The target was a DUF1844 domain-containing protein from Actinomycetota.

Target sequence: MSDESDDFSEPPTDDDFAELDRELQEARARVAEAPVETVITNHAVGLYELAAIHLSASPPDLEAAALAIDAFACLIEGLAGRLGEESSTLEAALANIRMAFVQVKQMTAGEAQAE

Starting antibody Fv, with each chain numbered sequentially: VH: EVQLVQSGPELKKPGASVKVSCKASGYSIINYYINWVRQAPGQGLEWMGWIDAGTGETTYADDFKGRFVFSLDTSVSTAYLQISSLKAEDTAVYYCERRPFSSNWGQGTLVTVSS VL: DIQVTQSPSSLSASVGDRVTITCITSTDIGLQLNWYQQKPGKVPKLLISGAVILRPGVPSRFSGSGSGTDFTLTISSLQPEDVATYYCLQDYNDTSTFGQGTKVEIK

A model of the two together, with the target as the first chain:
């Protein structure tokens, strides 16, 4: 390894690569230790939160929100309760985000008419 | 499954400094930001500002510009709040919160400033 | 910064009562208002994001409504475990502001 790197845009050093490798190995270990159902539930919640972000945007992005909601629904419906106890919580969340979507769509349609 | 673990309570004299840590455990594929929130004894929540975990960009609420500094050490997935020139009115619990794709809170760090 | 006025500052109600808490912002923030619950001695918990979006695992008796400058958190049937202080948070653009909080107690 060389200390001849630029002052303007310093390339990664050997210490940087070693630290990145340690971080990656620690991340893999954390995922492997968690129950797979918990990891999948976390990803499902991520899709829910993605939909929420697009619904609450200024202005709301209904196309992006709809796609995120559909992905969330596909995951939950495709697993058909295989996430165990979390399944009922996620099914309720799907109903809630669909209701929120309709609510936001109505607000957006009302605003367009007023303007 | 994501936890934020904060450093322990601090007892300080006026004029001293303190550095509160907030370490994220678990993995994240997606960038996030850390809110810092203060709660004086018996009082409400005050938003202090945030730091972007990917870029290190910071934003401070008006009342927290000056003596309050947010920073990151990405090598250990840890955010820091440093408070300089401590005053008695800085006595509070300081929380970190991870956003936007989740809302995970640290357990809070009590900082007591007393003569 | 955007001003947030939360009301009431406290209320006392019976189990089963409908409870409403309001937040009014000094400027139009669209839907970018969140509701937090903090039970005594506990860390805050996000209940509702985007004014109307109930977080997974939050009981369906909680709901949010409003947009622009006027926002409401509703608890349709108050339960003993809902004793807490409730906060709204505007997070429009790059700054945020908490309301002063509403302490909810059971009669």

All structures and outcomes described here were predicted rather than measured, and real binding may differ.

Trial 1 combined heavy Pro100Asn with light Leu31Ile and Gly50Asp. In the starting design, heavy Pro100 in CDR-H3 rested against target Ile53, light Leu31 in CDR-L1 lay against target Ser56 and Val104, and light Gly50 in CDR-L2 grazed target Ser56. Together, the mutations were predicted to be highly unfavorable to binding, and the start remained the working design. The variant could not be placed reliably on the target, so its contacts offered no explanation.

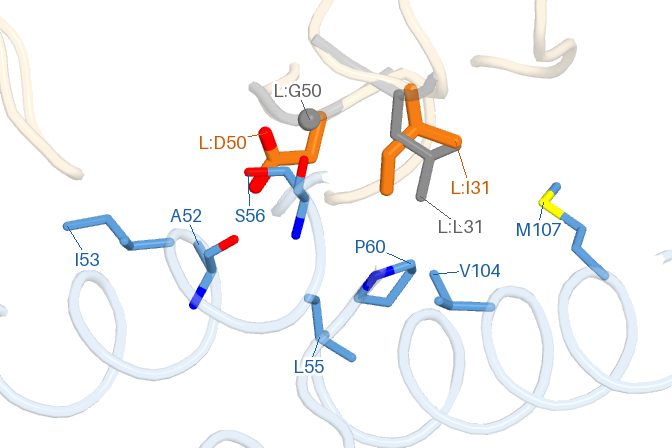
Light Leu31Ile and Gly50Asp are overlaid on the earlier pose near target Ile53, Ser56 and Val104, with old side chains gray, new ones orange and target residues blue. These views use one predicted model apiece and draw its polar contacts as dashes; the text counts only contacts that most of the models share.

Trial 2 introduced heavy Pro100Ser and Phe101Ala. Both original residues contacted target Ile53, and the phenylalanine also reached target Leu50. Judged against the working design, the variant's predicted hold was far looser, and it was discarded. The serine made no lasting contact, while the alanine lay against target Glu49. Heavy Ser102 gained a hydrogen bond to that glutamate, and heavy Tyr27 left target Val31. The new polar contact probably could not replace the lost hydrophobic packing.

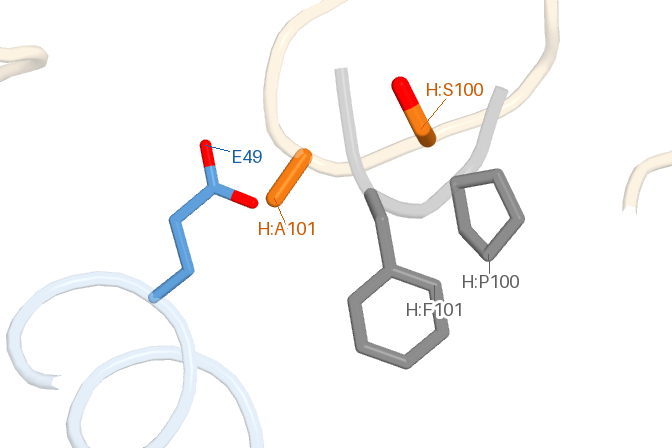
Heavy Phe101Ala and Pro100Ser are shown near target Glu49, with the old binder overlaid on the new pose.

Trial 3 paired heavy Ile29Leu in CDR-H1 with light Leu31Lys. The original isoleucine touched target His43, and the light-chain leucine touched target Ser56 and Val104. The pair appeared to diminish predicted affinity sharply and was not kept. No dependable binding arrangement emerged. Placing a charge beside a nonpolar valine may have been costly, although the effects of the two mutations were not separated.

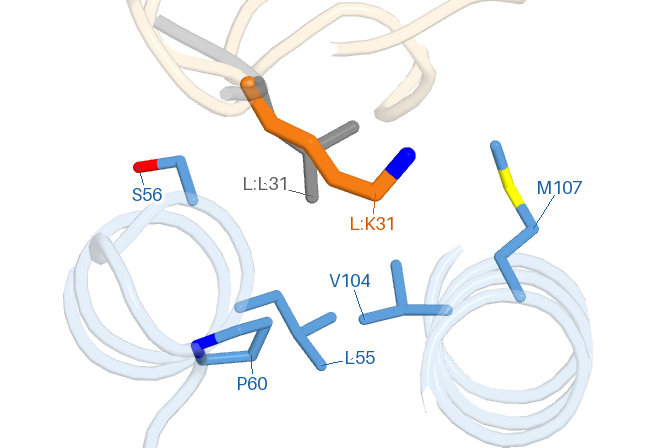
Light Leu31Lys is shown with target Leu55, Ser56, Val104 and Met107.

Trial 4 tested light Leu54Tyr in CDR-L2. The leucine's backbone formed a hydrogen bond with target Tyr48, and the residue also leaned on target Asn96. Following this mutation, the antibody was expected to bind much less tightly, so leucine stayed. The backbone bond survived, but the asparagine contact disappeared, as did the contact between light Val52 and target Gln103. The larger, rigid ring may have fitted poorly and disturbed the neighboring part of the loop.

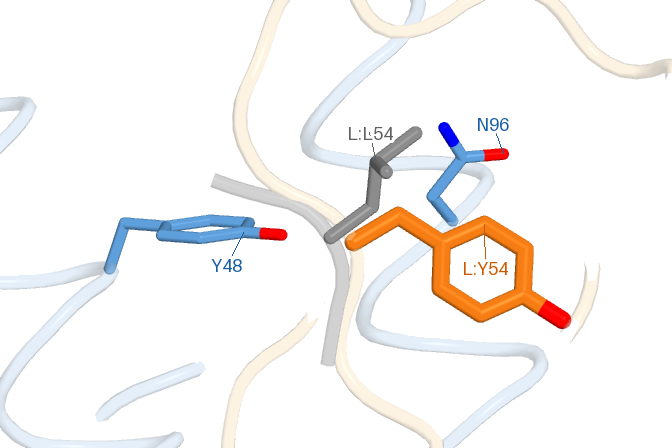
Light Leu54Tyr is shown beside target Tyr48 and Asn96.

Trial 5 made light Val52Ile in the same loop, where the valine rested on target Gln103. This mutation was predicted to be favorable to binding and entered the working design. The isoleucine preserved the glutamine contact and also reached target Ala100, about one helical turn away. Its extra carbon probably filled space over the small alanine while retaining the branched shape of valine.

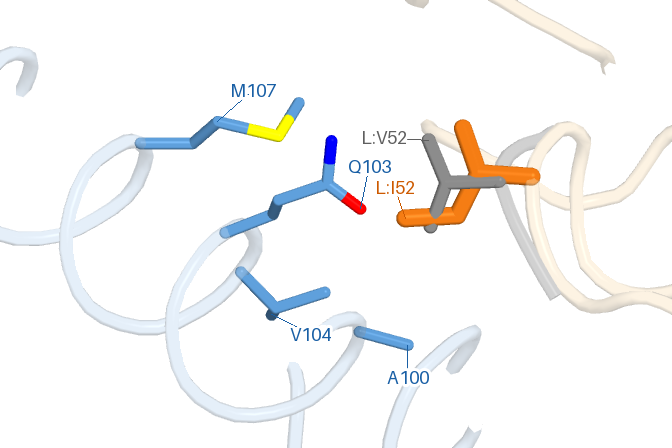
Light Val52Ile is shown with target Ala100, Gln103, Val104 and Met107.

Trial 6 combined heavy Asn31Asp with light Ser49Met. The asparagine, in CDR-H1, had no persistent target contact, and the serine, a framework residue, only brushed target Glu49 and Ala52. The variant's modelled hold was neither clearly firmer nor looser than that of the working design, and neither mutation was retained. The aspartate stayed unengaged, whereas the methionine settled against both of those target residues and the backbone of heavy Ser102 formed a hydrogen bond to target Glu49. The added contacts brought no evident benefit.

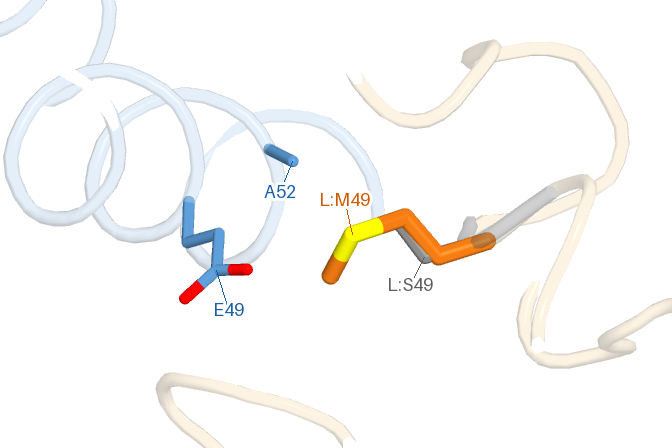
Light Ser49Met is shown next to target Glu49 and Ala52.

Trial 7 introduced light Leu31Asn, Gly50Pro and Arg55Lys. In the working design, the leucine contacted target Ser56, Val104 and Met107, the glycine skimmed target Ser56, and the arginine had only glancing contact with target Val45, Tyr48 and Glu49. The combination seemed to lower computed affinity greatly and was dropped. Its position on the target was uncertain. Loss of the nonpolar leucine and a proline-imposed restriction on the CDR-L2 backbone were both plausible causes, but neither was tested alone here.

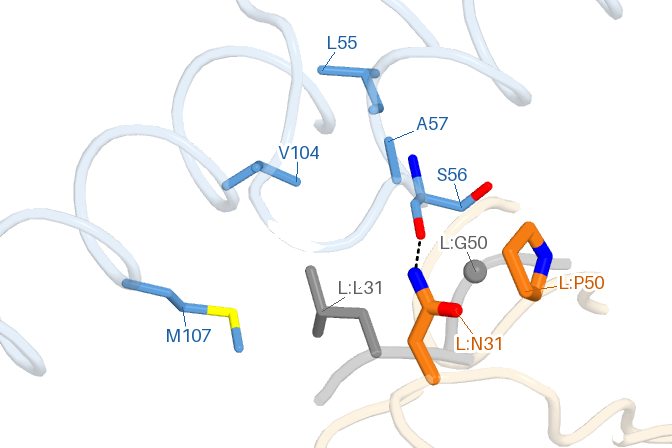
Light Leu31Asn and Gly50Pro are shown near target Ser56, Val104 and Met107.

Trial 8 paired heavy Arg99Ala with light Leu54Val. The arginine, in CDR-H3, made no consistent contact, while the leucine supplied its backbone hydrogen bond to target Tyr48. After these mutations, the antibody was expected to bind less tightly, and the working design was unchanged. The alanine remained off the target and the valine preserved the bond, but the antibody shifted and heavy Pro100 lost contact with target Ile53. Either substitution could have altered how the loops were seated.

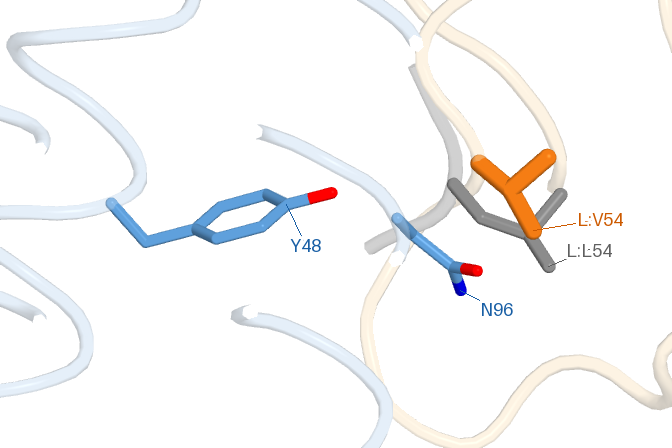
Light Leu54Val is shown with target Tyr48 and Asn96.

Trial 9 tested heavy Pro100Ala alone, replacing the ring that lay against target Ile53. In the working design, this mutation was predicted to be strongly unfavorable to binding, so proline was retained. The alanine had no stable contact, and neighboring heavy Phe101 moved from target Leu50 to Glu49. Proline probably both supplied a nonpolar surface and constrained the shape of CDR-H3, which would also fit the poor results of the variants carrying asparagine or serine here.

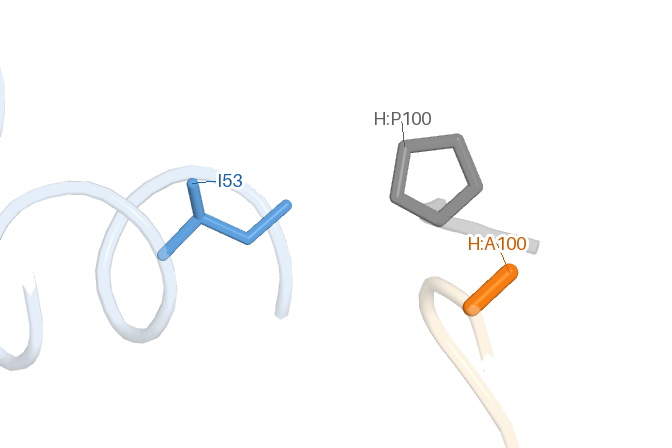
Heavy Pro100Ala is shown beside target Ile53.

Trial 10 combined heavy Arg99Gly with light Ser49Met. The arginine had no lasting target contact, and the serine lightly touched target Glu49 and Ala52. Compared with the working design, the variant had a firmer predicted hold, and both mutations were carried forward. The glycine did not engage the target, but the methionine lay against target Tyr48 and Ala52. Heavy Phe101 exchanged target Leu50 for Glu49 and Ala52. Because the same methionine had brought no gain alongside heavy Asn31Asp, the glycine may have helped CDR-H3 settle, either independently or together with the methionine.

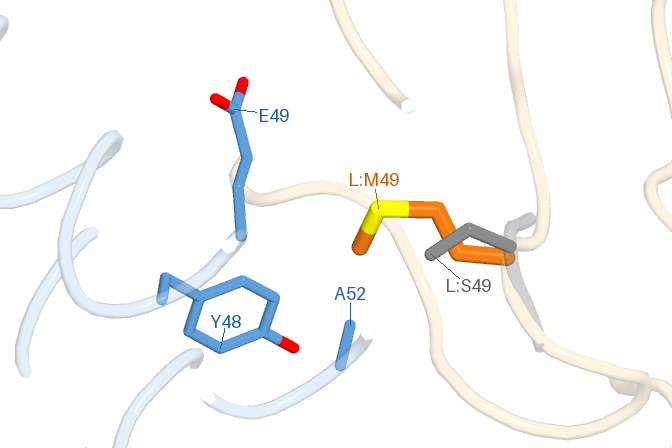
Light Ser49Met is shown with target Tyr48, Glu49 and Ala52.

Trial 11 made light Leu31Gly, at the residue lying against target Ser56 and Val104. The mutation appeared to diminish predicted affinity and was set aside. Glycine only grazed target Ser56 and Ser58, and light Gln32 lost its hydrogen bond to the backbone of target Ser56. The leucine therefore probably covered a nonpolar patch and also held its neighbor in position for that bond.

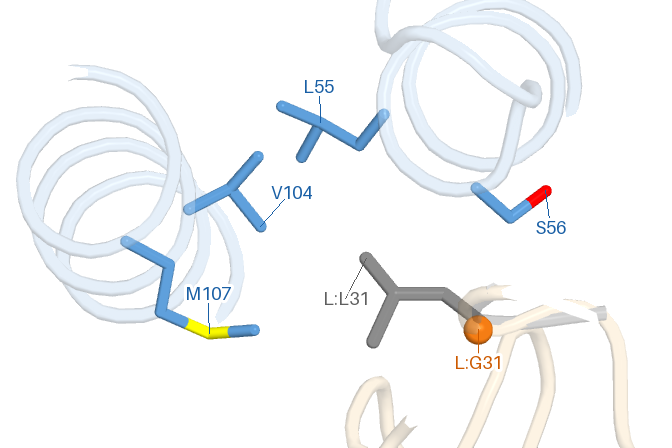
Light Leu31Gly is shown near target Leu55, Ser56, Val104 and Met107.

Trial 12 introduced heavy Ala53Thr in CDR-H2 and light Asp94Ser in CDR-L3, where neither original residue made sustained contact. With these mutations, the antibody was expected to bind about as tightly as the working design, and they were not adopted. Neither new residue engaged the target. Elsewhere, heavy Ile30 gained contact with target Leu50 and Ile53, while heavy Phe101 left target Glu49. Both mutated sites probably lay too far from the target to matter much.

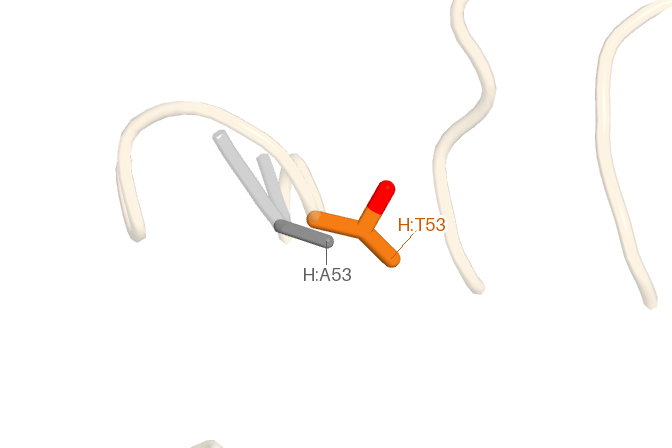
Heavy Ala53Thr is shown with no target residue close enough to be drawn.

Trial 13 paired heavy Phe101His with light Ile52Glu. The phenylalanine covered target Glu49, Ala52 and Ile53, and the isoleucine contacted target Ala100 and Gln103. The pair was computed to be very unfavorable to binding and was rejected. No reliable placement was obtained. Both mutations put polar groups where nonpolar side chains had met the target, so the cost of burying them was a likely explanation, though their separate shares were unknown.

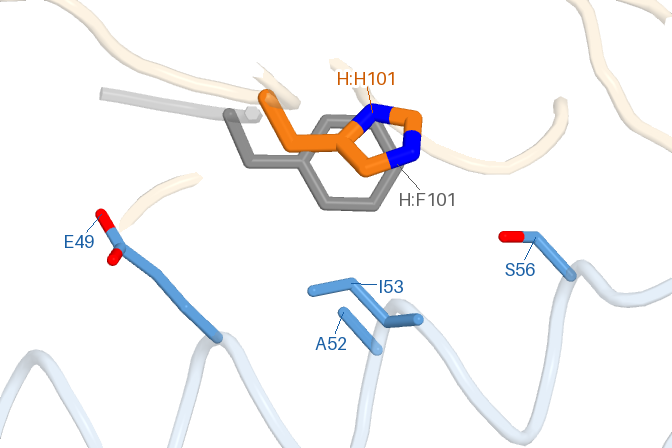
Heavy Phe101His is shown with target Glu49, Ala52, Ile53 and Ser56.

Trial 14 combined heavy Phe101Leu with light Ile29Leu and Ile53Ser. Heavy Phe101 contacted target Glu49, Ala52 and Ile53, light Ile29 brushed target Ser58, and light Ile53 sat among target Tyr48, Ala52, Leu55 and Ile97. The variant's modelled hold was far looser than that of the working design, which was kept. Heavy Leu101 still reached target Ala52 and Ile53, light Leu29 remained peripheral, and light Arg55 gained packing against target Glu49. Light Ser53, however, only skimmed its surroundings. Emptying that hydrophobic site was probably the main cost, although no trial isolated it.

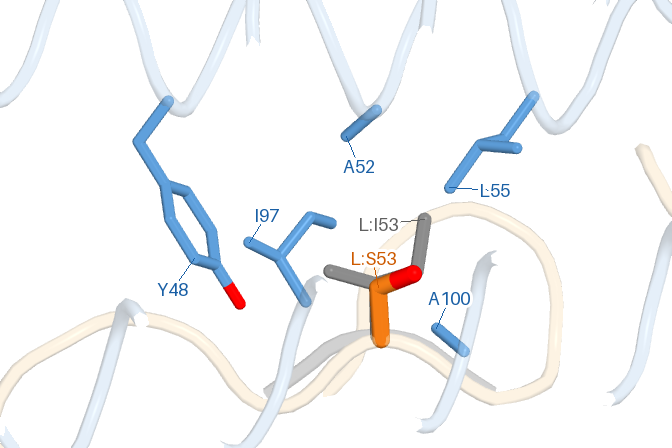
Light Ile53Ser is shown among target Tyr48, Ala52, Leu55, Ile97 and Ala100.

Trial 15 introduced heavy Tyr32Leu and Ser102Thr with light Arg55Tyr. Heavy Tyr32 had no regular target contact, heavy Ser102 grazed target Glu49, and light Arg55 formed a salt bridge with that glutamate. The combination seemed to enhance predicted affinity and became the working design. Light Tyr55 both lay against target Glu49 and formed a hydrogen bond to it, while heavy Phe101 lost its contact there. Neither new heavy-chain residue engaged the target. The tyrosine's ring and hydroxyl may have suited the glutamate better than a flexible charged side chain, but indirect effects of the other mutations remained possible.

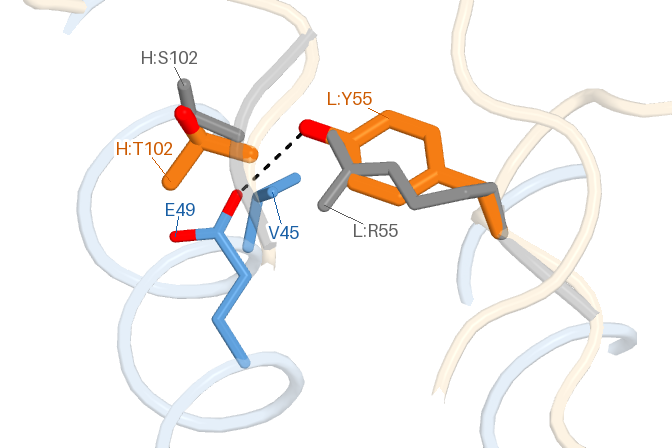
Light Arg55Tyr and heavy Ser102Thr are shown near target Val45 and Glu49.

Trial 16 tested light Tyr55Leu, replacing the residue that lay against target Glu49 and formed a hydrogen bond with it. Following this mutation, the antibody was expected to bind less tightly, so tyrosine stayed. The leucine made only slight contact with target Tyr48, and heavy Phe101 lost target Ala52. Nonpolar bulk alone was apparently insufficient here, suggesting that the tyrosine's reach, its hydroxyl or both were useful.

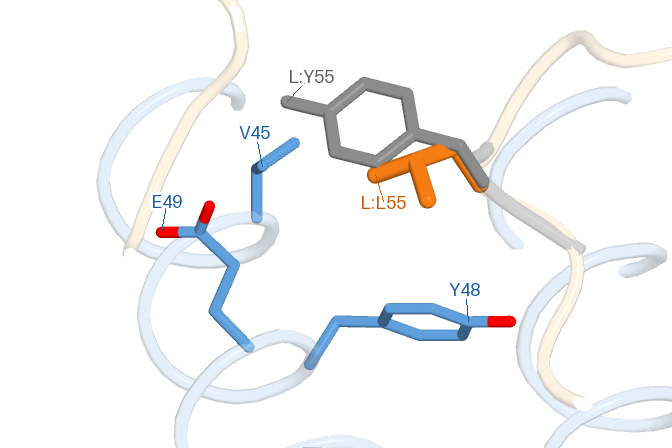
Light Tyr55Leu is shown with target Val45, Tyr48 and Glu49.

The best design overall came from trial 15 and carried heavy Tyr32Leu, Arg99Gly and Ser102Thr with light Ser49Met, Val52Ile and Arg55Tyr. It was predicted to bind far better than the start, and its interface was modelled with confidence.

Final design: VH: EVQLVQSGPELKKPGASVKVSCKASGYSIINLYINWVRQAPGQGLEWMGWIDAGTGETTYADDFKGRFVFSLDTSVSTAYLQISSLKAEDTAVYYCERGPFTSNWGQGTLVTVSS VL: DIQVTQSPSSLSASVGDRVTITCITSTDIGLQLNWYQQKPGKVPKLLIMGAIILYPGVPSRFSGSGSGTDFTLTISSLQPEDVATYYCLQDYNDTSTFGQGTKVEIK

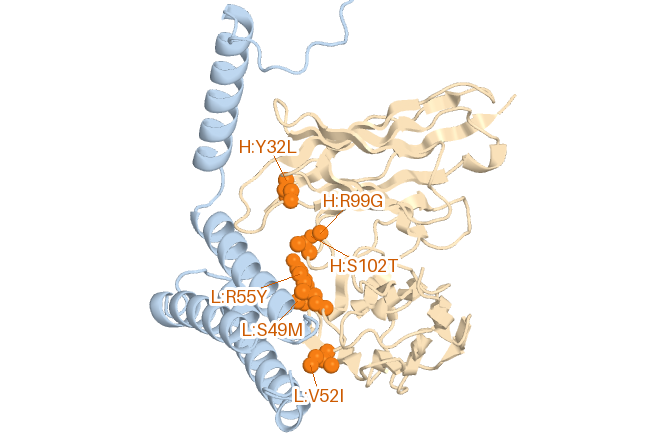
The final complex is shown with the target pale blue, the antibody pale orange and the side chains that differ from the start as orange spheres.

Overall, the predictions favored nonpolar coverage of the target's helices, supported by well-placed polar contacts. In CDR-L2, this meant light Ile52 over target Ala100 and Gln103, a substantial hydrophobic residue such as light Ile53 among target Tyr48, Ala52, Leu55 and Ile97, and a hydrogen-bonding aromatic, light Tyr55, at target Glu49. Leucine was preferred at light position 54, whose backbone bonded to target Tyr48, and at light position 31, beside the bond from light Gln32 to target Ser56. In CDR-H3, the favored designs kept the rigid heavy Pro100 and placed the aromatic heavy Phe101 over target Ala52 and Ile53. Packing by light Met49 and Pro56 and heavy Tyr27, Ile29 and Ile30, with a salt bridge from heavy Arg98 to target Glu49, completed the interface, although none of these was tested alone. The predictions argued against replacing heavy Pro100 or light Leu54, removing the light Leu31 side chain, or substituting leucine for light Tyr55. Less directly, the combined mutations argued against polar or charged residues at light positions 31, 52 and 53 and at heavy position 101.